User: The site on my target, large ribosomal subunit protein uL13, includes the methionine at the very start of its chain. How does my antibody Fv meet it?

Target: MIVIDGEGQILGRLASYVAKELLKGNEVVVFNCDGIVVTGNPKNIKERFKEKRDRGDPHHGPYYPRRSDGIFRRSVRGMLPRKKARGREAFKRLKVYKGNPLGLEGIKVSKTKDEITCKSLTLAEITKVLGD

Starting Fv: VH: DVQLQESGPSLVKPSQTLSLTCSVTGDSISKKAWSWIRKFPGNRLEYMGYVGRLDYSDYNPSLKSRISITRDTSKNQYYLDLNSVTTEDTATYYCANGGFEYWGQGTLVTVSA VL: DIVLTQSPATLSVTPGNSVSLSCRASQSILYNLHWYQQKSHESPRLLIKYADELMSGIPSRFSGSGSGTDFTLSINSVETEDFGMYFCQQSLFILPTFGGGTKLEIK

The two are predicted to dock like this:
Amino acid sequence: MIVIDGEGQILGRLASYVAKELLKGNEVVVFNCDGIVVTGNPKNIKERFKEKRDRGDPHHGPYYPRRSDGIFRRSVRGMLPRKKARGREAFKRLKVYKGNPLGLEGIKVSKTKDEITCKSLTLAEITKVLGD
Amino acid sequence: DVQLQESGPSLVKPSQTLSLTCSVTGDSISKKAWSWIRKFPGNRLEYMGYVGRLDYSDYNPSLKSRISITRDTSKNQYYLDLNSVTTEDTATYYCANGGFEYWGQGTLVTVSA
Amino acid sequence: DIVLTQSPATLSVTPGNSVSLSCRASQSILYNLHWYQQKSHESPRLLIKYADELMSGIPSRFSGSGSGTDFTLSINSVETEDFGMYFCQQSLFILPTFGGGTKLEIK
Repeated sequence: MIVIDGEGQILGRLASYVAKELLKGNEVVVFNCDGIVVTGNPKNIKERFKEKRDRGDPHHGPYYPRRSDGIFRRSVRGMLPRKKARGREAFKRLKVYKGNPLGLEGIKVSKTKDEITCKSLTLAEITKVLGD
Repeated sequence: DVQLQESGPSLVKPSQTLSLTCSVTGDSISKKAWSWIRKFPGNRLEYMGYVGRLDYSDYNPSLKSRISITRDTSKNQYYLDLNSVTTEDTATYYCANGGFEYWGQGTLVTVSA
Repeated sequence: DIVLTQSPATLSVTPGNSVSLSCRASQSILYNLHWYQQKSHESPRLLIKYADELMSGIPSRFSGSGSGTDFTLSINSVETEDFGMYFCQQSLFILPTFGGGTKLEIK
């Protein structure tokens, strides 16, 4: 079981690593999803996530997740081969949390200090835009 | 400051259960994970396992059939029980927090007939 | 299991000289490698987290480097207080493992 602290981790890179580990057969826990970041211009990030929220209509659910743990889980789901049993079973091995309910230390997937020097938003900040 | 203190017997007979207590001060044990580690003669360290929130625990596979790590949040203590000990379980036993920033002083436990 | 191999097993050094201690992982652990010092009759002391992050209160003569499978602890100008055991530890999996240690002793 691999336990990852999401604080300061870049969404796409973290999700890609998690998907790879899940496909190897490892159980993966990601916590502090509020602290996961999306790099780039804050205005463009907000617009992109609002577009994802607005893409569905009331009669064709499900809607885009409005919580940090749900957003992260959806990103990992999009990176798995869900048409195959292997991808579906891999996804079942993923647990995600907004906070740290198990009180555990997490691993470092990438050195966030080098990658946080550019503009970014946390998932917590993005969820506020989505009406969390 | 967080402080950890091991307590328990220094001598245990083979086939008996080794039972140790870790007393924690300066932090509550209720929301975090807390570990047991042992050091054998010859300086080899072995991670034994942890107990955490909601009494969730996990153990080194080599010990899983005979180890139990539990806690009592009202006393701010957590415990190690190691069943069916042999002389190969002679070691210095440490308690430590989840990040291994704080360690107890260690207690030498000798398993001898 | 992730096996951590530390080398050399014993390193003899004259105070004032610099040394490097090696830790090799059996598979990639990214940056999830931590270094500890343990002196006689003391508990382990965390020196470096995440390969190169020096803990508060640890002298700047200590440094760490590496990623993936190969990691190094460096001590610039060893002092007499630095003699003892040095361990590496991986945290990629929730159940960590330790290296076999390097004994740093006076030449």

Expert: All structures here come from models, and every effect on binding is predicted from them rather than measured. H: and L: mark the antibody's heavy and light chains, target residues have no prefix, and numbering is sequential along each chain.

Met1 forms a backbone hydrogen bond with L:Ile94, which also rests against Val3 and Leu104. The heavy chain meets the loop from Pro101 to Leu104, while the light chain follows it onward, making salt bridges to Lys108 and Lys111. Each round edits the template, meaning the best design so far.

User: Is glutamine in place of H:Ala33 expected to keep, gain or lose binding?

Expert: It is expected to gain binding. Alanine, in CDR-H1, offers a backbone hydrogen bond to Gly103, whereas glutamine lies against Glu105 and bonds to its backbone. L:Tyr50 also gains a hydrogen bond with Lys111. A larger, polar side chain may suit this loop better. The edit enters the template.

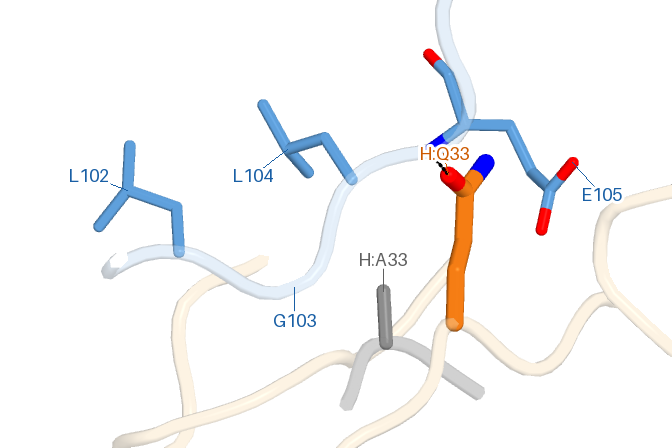
Glutamine in place of H:Ala33 beside Leu102 to Glu105, with the old side chain gray, the new one orange and target residues blue. Each close-up shows one of several predicted models, with close polar atoms joined by dashes; the description keeps to bonds found in a majority of the models.

User: Should serine in place of H:Gly98, with alanine in place of L:Ser91, go into affinity maturation?

Expert: No; the pair is predicted to undermine binding. The new CDR-H3 serine hydrogen-bonds to Glu105, but H:Gln33 loses its hold there and H:Tyr50 leaves Leu104. Position L:91 only grazes Ile107 either way. Serine may compete with the glutamine, though neither edit is tested alone.

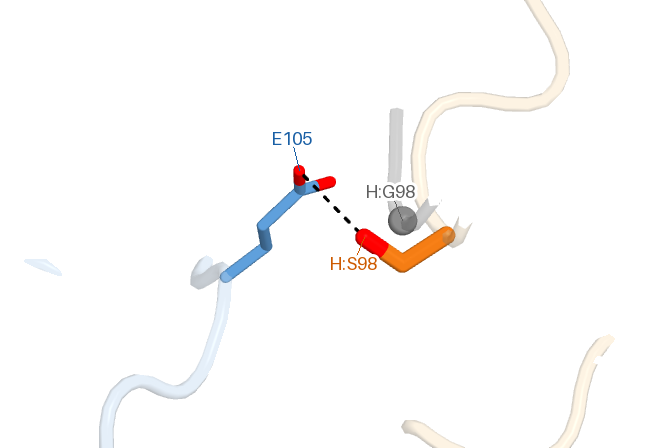
Serine in place of H:Gly98, near Glu105.

User: True or false: phenylalanine in place of L:Ile94 makes binding less tight than the template's.

Expert: True, predicted binding is far weaker. Isoleucine in CDR-L3 bonds to the Met1 backbone and nestles against Met1 and Val3. With phenylalanine, the antibody cannot be placed reliably, perhaps because the ring is too bulky for that fit.

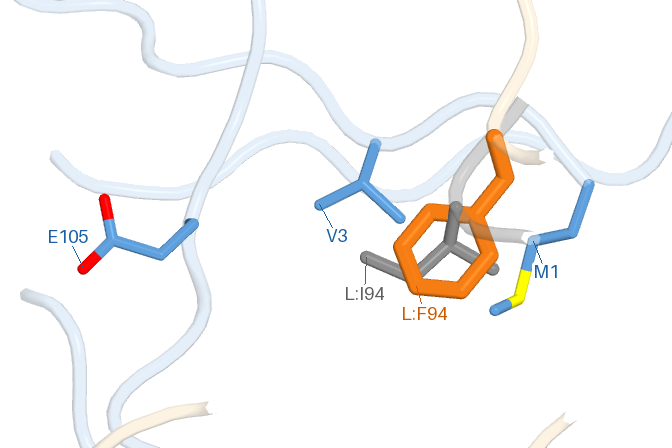
Phenylalanine in place of L:Ile94, with Met1, Val3 and Glu105.

User: Is threonine in place of H:Gln33 an upgrade?

Expert: No, it is modelled as a sideways move. Threonine gives up the Glu105 contacts and just brushes Gly103 and Leu104, while L:Ile94 replaces H:Tyr50 against Leu104. The Glu105 bond therefore seems replaceable. Glutamine stays.

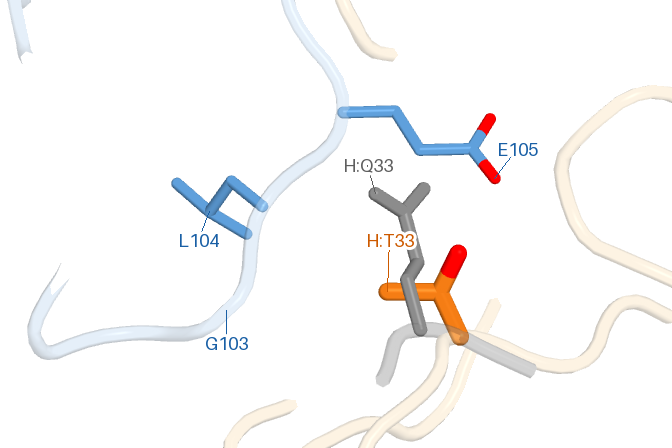
Threonine in place of H:Gln33, beside Gly103, Leu104 and Glu105.

User: Gain, loss or no change from aspartate in place of L:Asn32?

Expert: A large predicted loss. This CDR-L1 asparagine sits against Ile107, and the variant yields no trustworthy complex. The side chains are similar in size, so the likely cost is burying a charge beside a hydrophobic residue.

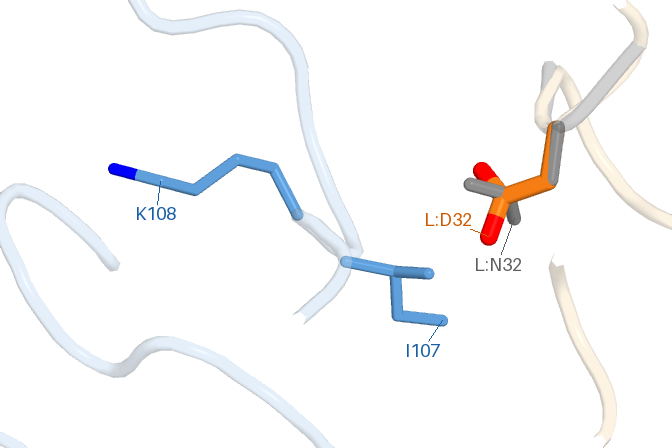
Aspartate in place of L:Asn32, overlaid on the earlier pose near Ile107 and Lys108.

User: Is leucine in place of H:Arg53 likely to keep, gain or lose binding?

Expert: It is expected to lose a great deal. Arginine in CDR-H2 lies along Leu102, their backbones hydrogen-bonded. Leucine touches Gly103 instead, and the packing of H:Gln33 on Glu105 and H:Tyr50 on Leu104 disappears. A long, positively charged side chain may help seat the heavy chain.

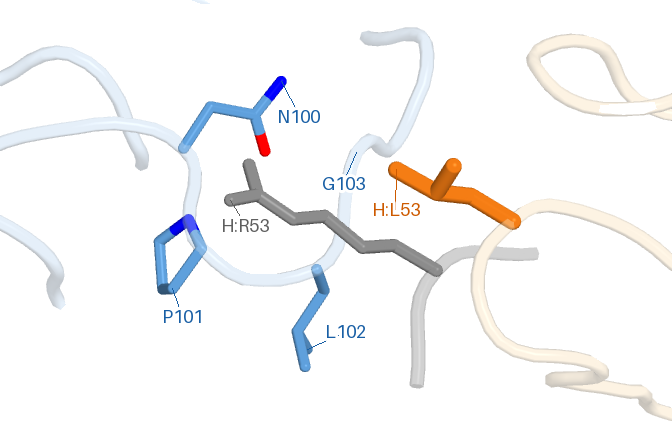
Leucine in place of H:Arg53, beside Asn100 to Gly103.

User: Does phenylalanine in place of H:Gly99 belong in affinity maturation?

Expert: No; it weakens computed binding. This CDR-H3 glycine hardly reaches Glu105. Phenylalanine presses against it, but H:Tyr50 loses Leu104. An oily ring beside a carboxylate is probably a poor trade for that hydrophobic contact.

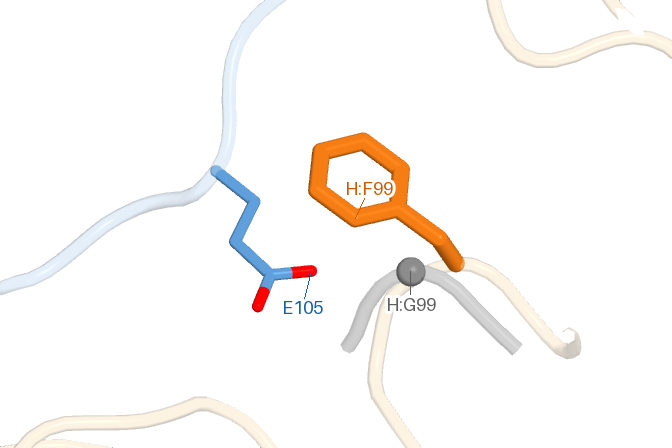
Phenylalanine in place of H:Gly99, near Glu105.

User: True or false: with leucine in place of L:Asn32, the antibody binds less tightly.

Expert: False; it is predicted to bind more tightly. Both residues contact Ile107, but leucine is nonpolar, which plausibly makes it the better partner. Elsewhere, H:Leu54 takes over from H:Arg53 against Leu102, L:Glu53 settles against Lys111, and H:Tyr50 leaves Leu104. The leucine joins the template.

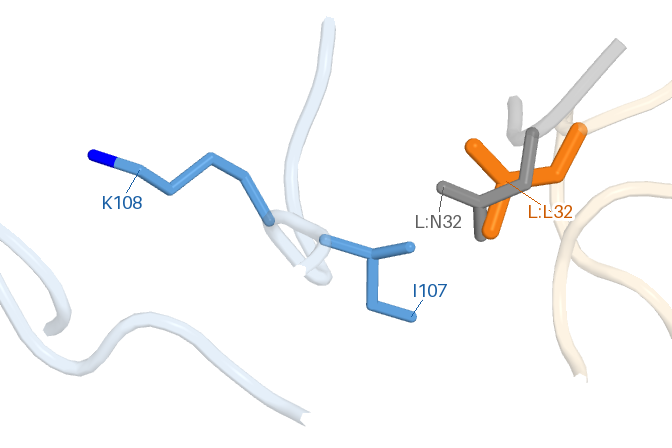
Leucine in place of L:Asn32, with Ile107 and Lys108.

User: Is lysine in place of H:Arg53, with methionine in place of L:Phe93, an upgrade?

Expert: Yes, a predicted upgrade. Lysine keeps the positive charge and the Gly103 contact that arginine has in this template. In CDR-L3, phenylalanine touches Ile2 and Asn26, whereas methionine touches Met1 and Ile2. Its flexible chain may fit the hydrophobic terminus better, but the credit belongs to the pair, and both carry forward.

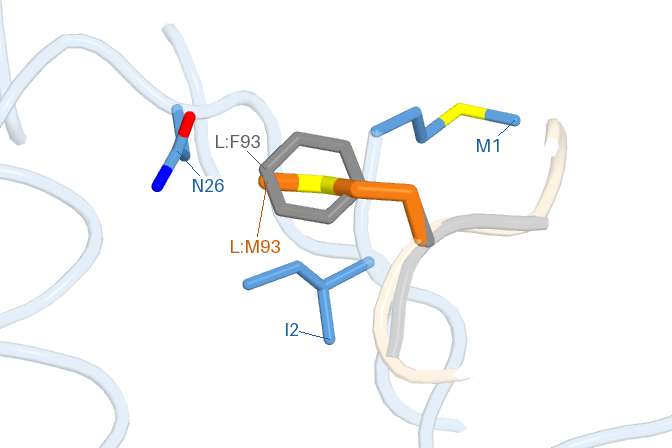
Methionine in place of L:Phe93, with Met1, Ile2 and Asn26.

User: Gain, loss or no change from threonine in place of L:Tyr31?

Expert: A computed loss. The CDR-L1 tyrosine bonds to the Lys108 backbone and covers Ser110 and Lys111, while threonine makes no lasting contact. L:Tyr50, L:Asp52 and L:Glu53 also lose their bonds to Lys111, suggesting that the ring helps position that lysine.

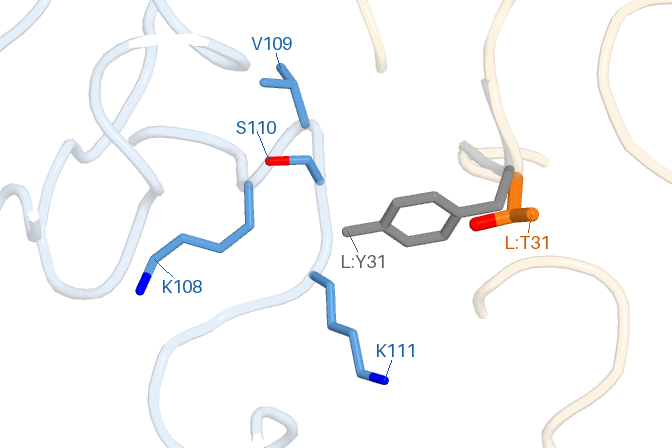
Threonine in place of L:Tyr31, beside Lys108 to Lys111.

User: Would tyrosine in place of L:Leu32, with aspartate in place of L:Glu53, keep, gain or lose binding?

Expert: It is expected to lose binding. Tyrosine retains Ile107 and adds a bond to the Lys108 backbone, and L:Leu92 reaches Ile107 too. However, the shorter aspartate keeps only the salt bridge to Lys111, without the packing, and H:Gln33 lets go of Glu105. Either edit could be responsible.

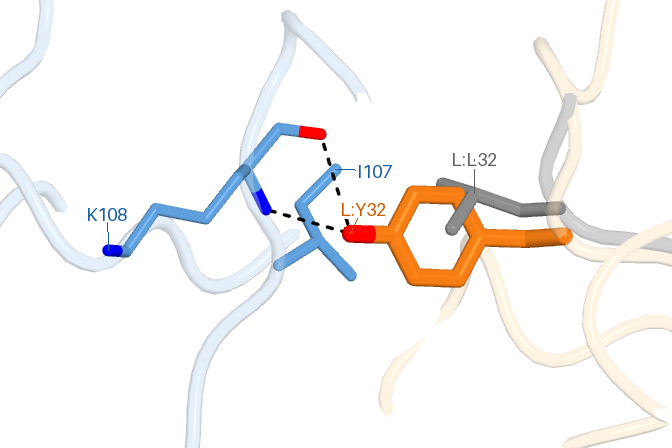
Tyrosine in place of L:Leu32, with Ile107 and Lys108.

User: Should serine in place of L:Ile94 go into affinity maturation?

Expert: No; it severely undermines predicted binding. The hold on Met1 and Val3 vanishes, the antibody shifts, and L:Glu53 loses its salt bridge to Lys111. Since phenylalanine also fares badly, this position appears to need a medium-sized hydrophobic side chain.

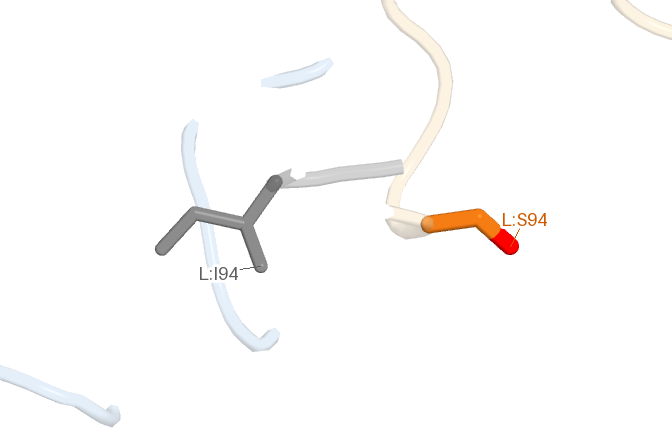
Serine in place of L:Ile94, with the old binder overlaid on the new pose.

User: True or false: glutamate in place of L:Asp52 loosens binding.

Expert: False; modelled binding is roughly equal. Either acid in this CDR-L2 position forms a salt bridge with Lys111, whose flexibility probably absorbs the extra length. The template keeps aspartate.

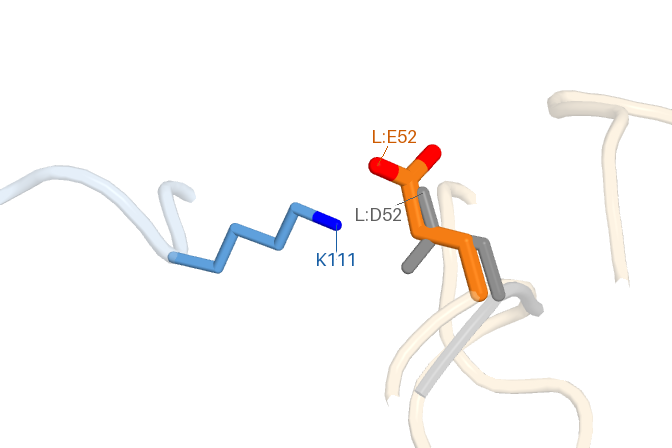
Glutamate in place of L:Asp52, near Lys111.

User: Is valine in place of L:Leu30, with leucine in place of L:Met93, an upgrade?

Expert: No, it is a steep predicted downgrade. In the template, L:Leu30 rests on Tyr17 and Val109, and L:Met93 on Met1 and Ile2. The variant has no dependable placement, so its contacts cannot explain the result. Both replacements are hydrophobic but shorter, so reach may matter at one or both sites.

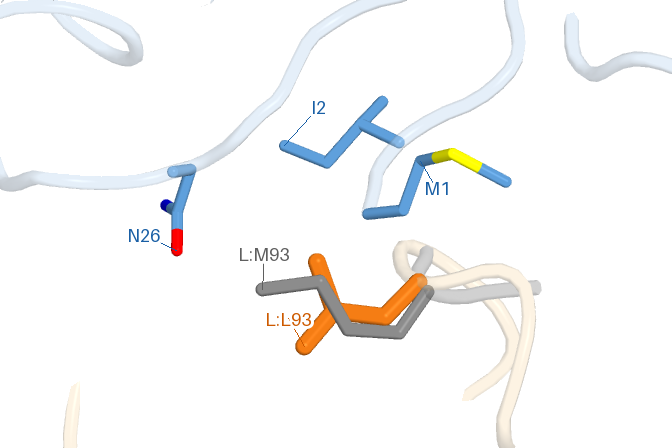
Leucine in place of L:Met93, overlaid on the earlier pose with Met1, Ile2 and Asn26.

User: Gain, loss or no change from phenylalanine in place of L:Tyr31 plus asparagine in place of L:Leu32?

Expert: A large computed loss. Phenylalanine lies along Lys108 to Lys111 but lacks a hydroxyl, and the bond to the Lys108 backbone goes. Asparagine still meets Ile107, though it reverses an earlier favorable edit. H:Lys53 gains contact with Leu102, while H:Gln33 loses its Glu105 bond. Both edits may contribute.

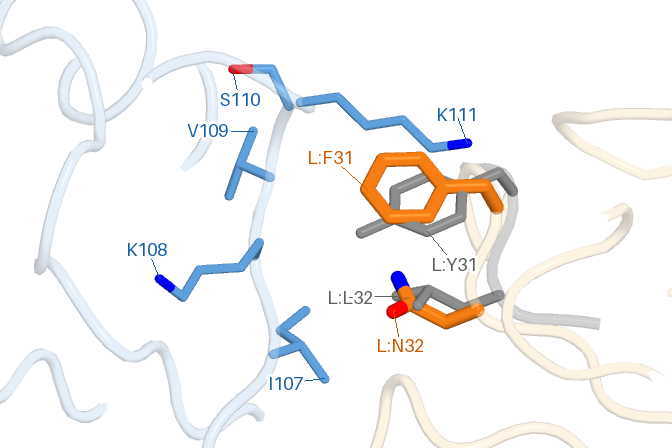
Phenylalanine in place of L:Tyr31 and asparagine in place of L:Leu32, beside Ile107 to Lys111.

User: Is phenylalanine in place of both L:Tyr31 and L:Leu32 expected to keep, gain or lose binding?

Expert: It is expected to lose heavily. No credible bound arrangement emerges to compare with the template's grip on Ile107, Lys108, Ser110 and Lys111. A missing hydroxyl and crowding near Ile107 are possible causes.

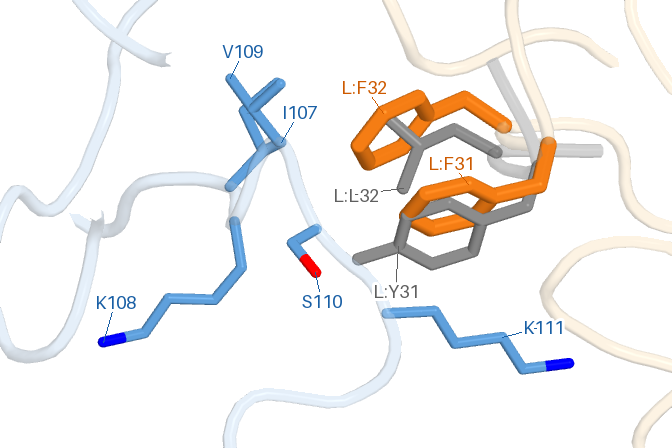
Phenylalanine in place of L:Tyr31 and L:Leu32, overlaid on the earlier pose beside Ile107 to Lys111.

User: Should methionine in place of H:Asp58 go into affinity maturation?

Expert: It is optional; predicted binding is about the same. The CDR-H2 aspartate scarcely reaches Met1, and methionine makes fuller contact. That may be offset by H:Gln33 losing its Glu105 bond and L:Tyr31 leaving Ser110. The template is unchanged.

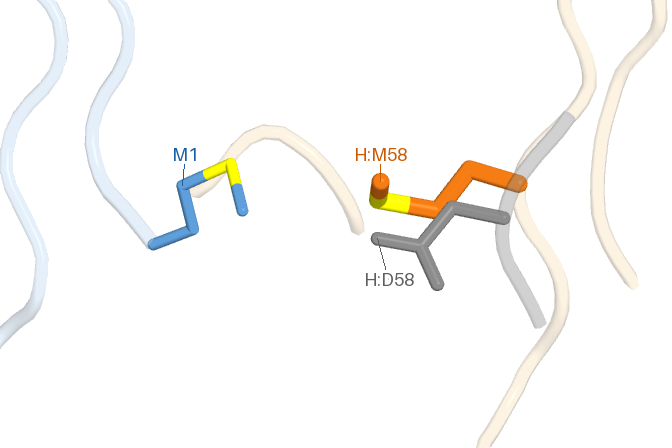
Methionine in place of H:Asp58, near Met1.

User: Which design is best overall, and what does this target want from a binder?

Expert: The best carries H:Gln33, H:Lys53, L:Leu32 and L:Met93. It is predicted to bind far better than the starting Fv, with a confidently modelled interface.

Final Fv: VH: DVQLQESGPSLVKPSQTLSLTCSVTGDSISKKQWSWIRKFPGNRLEYMGYVGKLDYSDYNPSLKSRISITRDTSKNQYYLDLNSVTTEDTATYYCANGGFEYWGQGTLVTVSA VL: DIVLTQSPATLSVTPGNSVSLSCRASQSILYLLHWYQQKSHESPRLLIKYADELMSGIPSRFSGSGSGTDFTLSINSVETEDFGMYFCQQSLMILPTFGGGTKLEIK

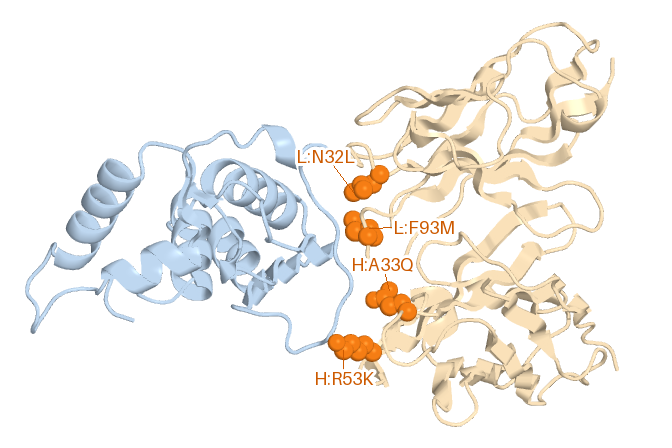
The final complex, with the target pale blue, the binder pale orange and side chains that differ from the start as orange spheres.

The predictions favor a light chain that grips both the target's N-terminus and the stretch from Ile107 to Lys111. At the terminus, they prefer isoleucine at L:94 against Met1 and Val3, with L:Leu92 and L:Met93 covering Ile2. Along the loop, they prefer leucine at L:32 against Ile107 and tyrosine at L:31, which both packs and hydrogen-bonds. L:Leu30 spans Tyr17 and Val109, and acids at L:52 and L:53 pair with Lys111, with either length tolerated at L:52.

On the heavy chain, they favor glutamine or threonine at H:33 and a long, basic residue at H:53, beside H:Leu54 on Leu102.

They argue against aspartate at L:32, phenylalanine or serine at L:94, threonine at L:31, leucine at H:53 and phenylalanine at H:99. Rings at L:32, phenylalanine at L:31, serine at H:98 and shorter residues at L:30 and L:93 are also suspect, though seen only in paired edits. An added contact is not enough to improve predicted binding, so weigh each against the contacts it displaces.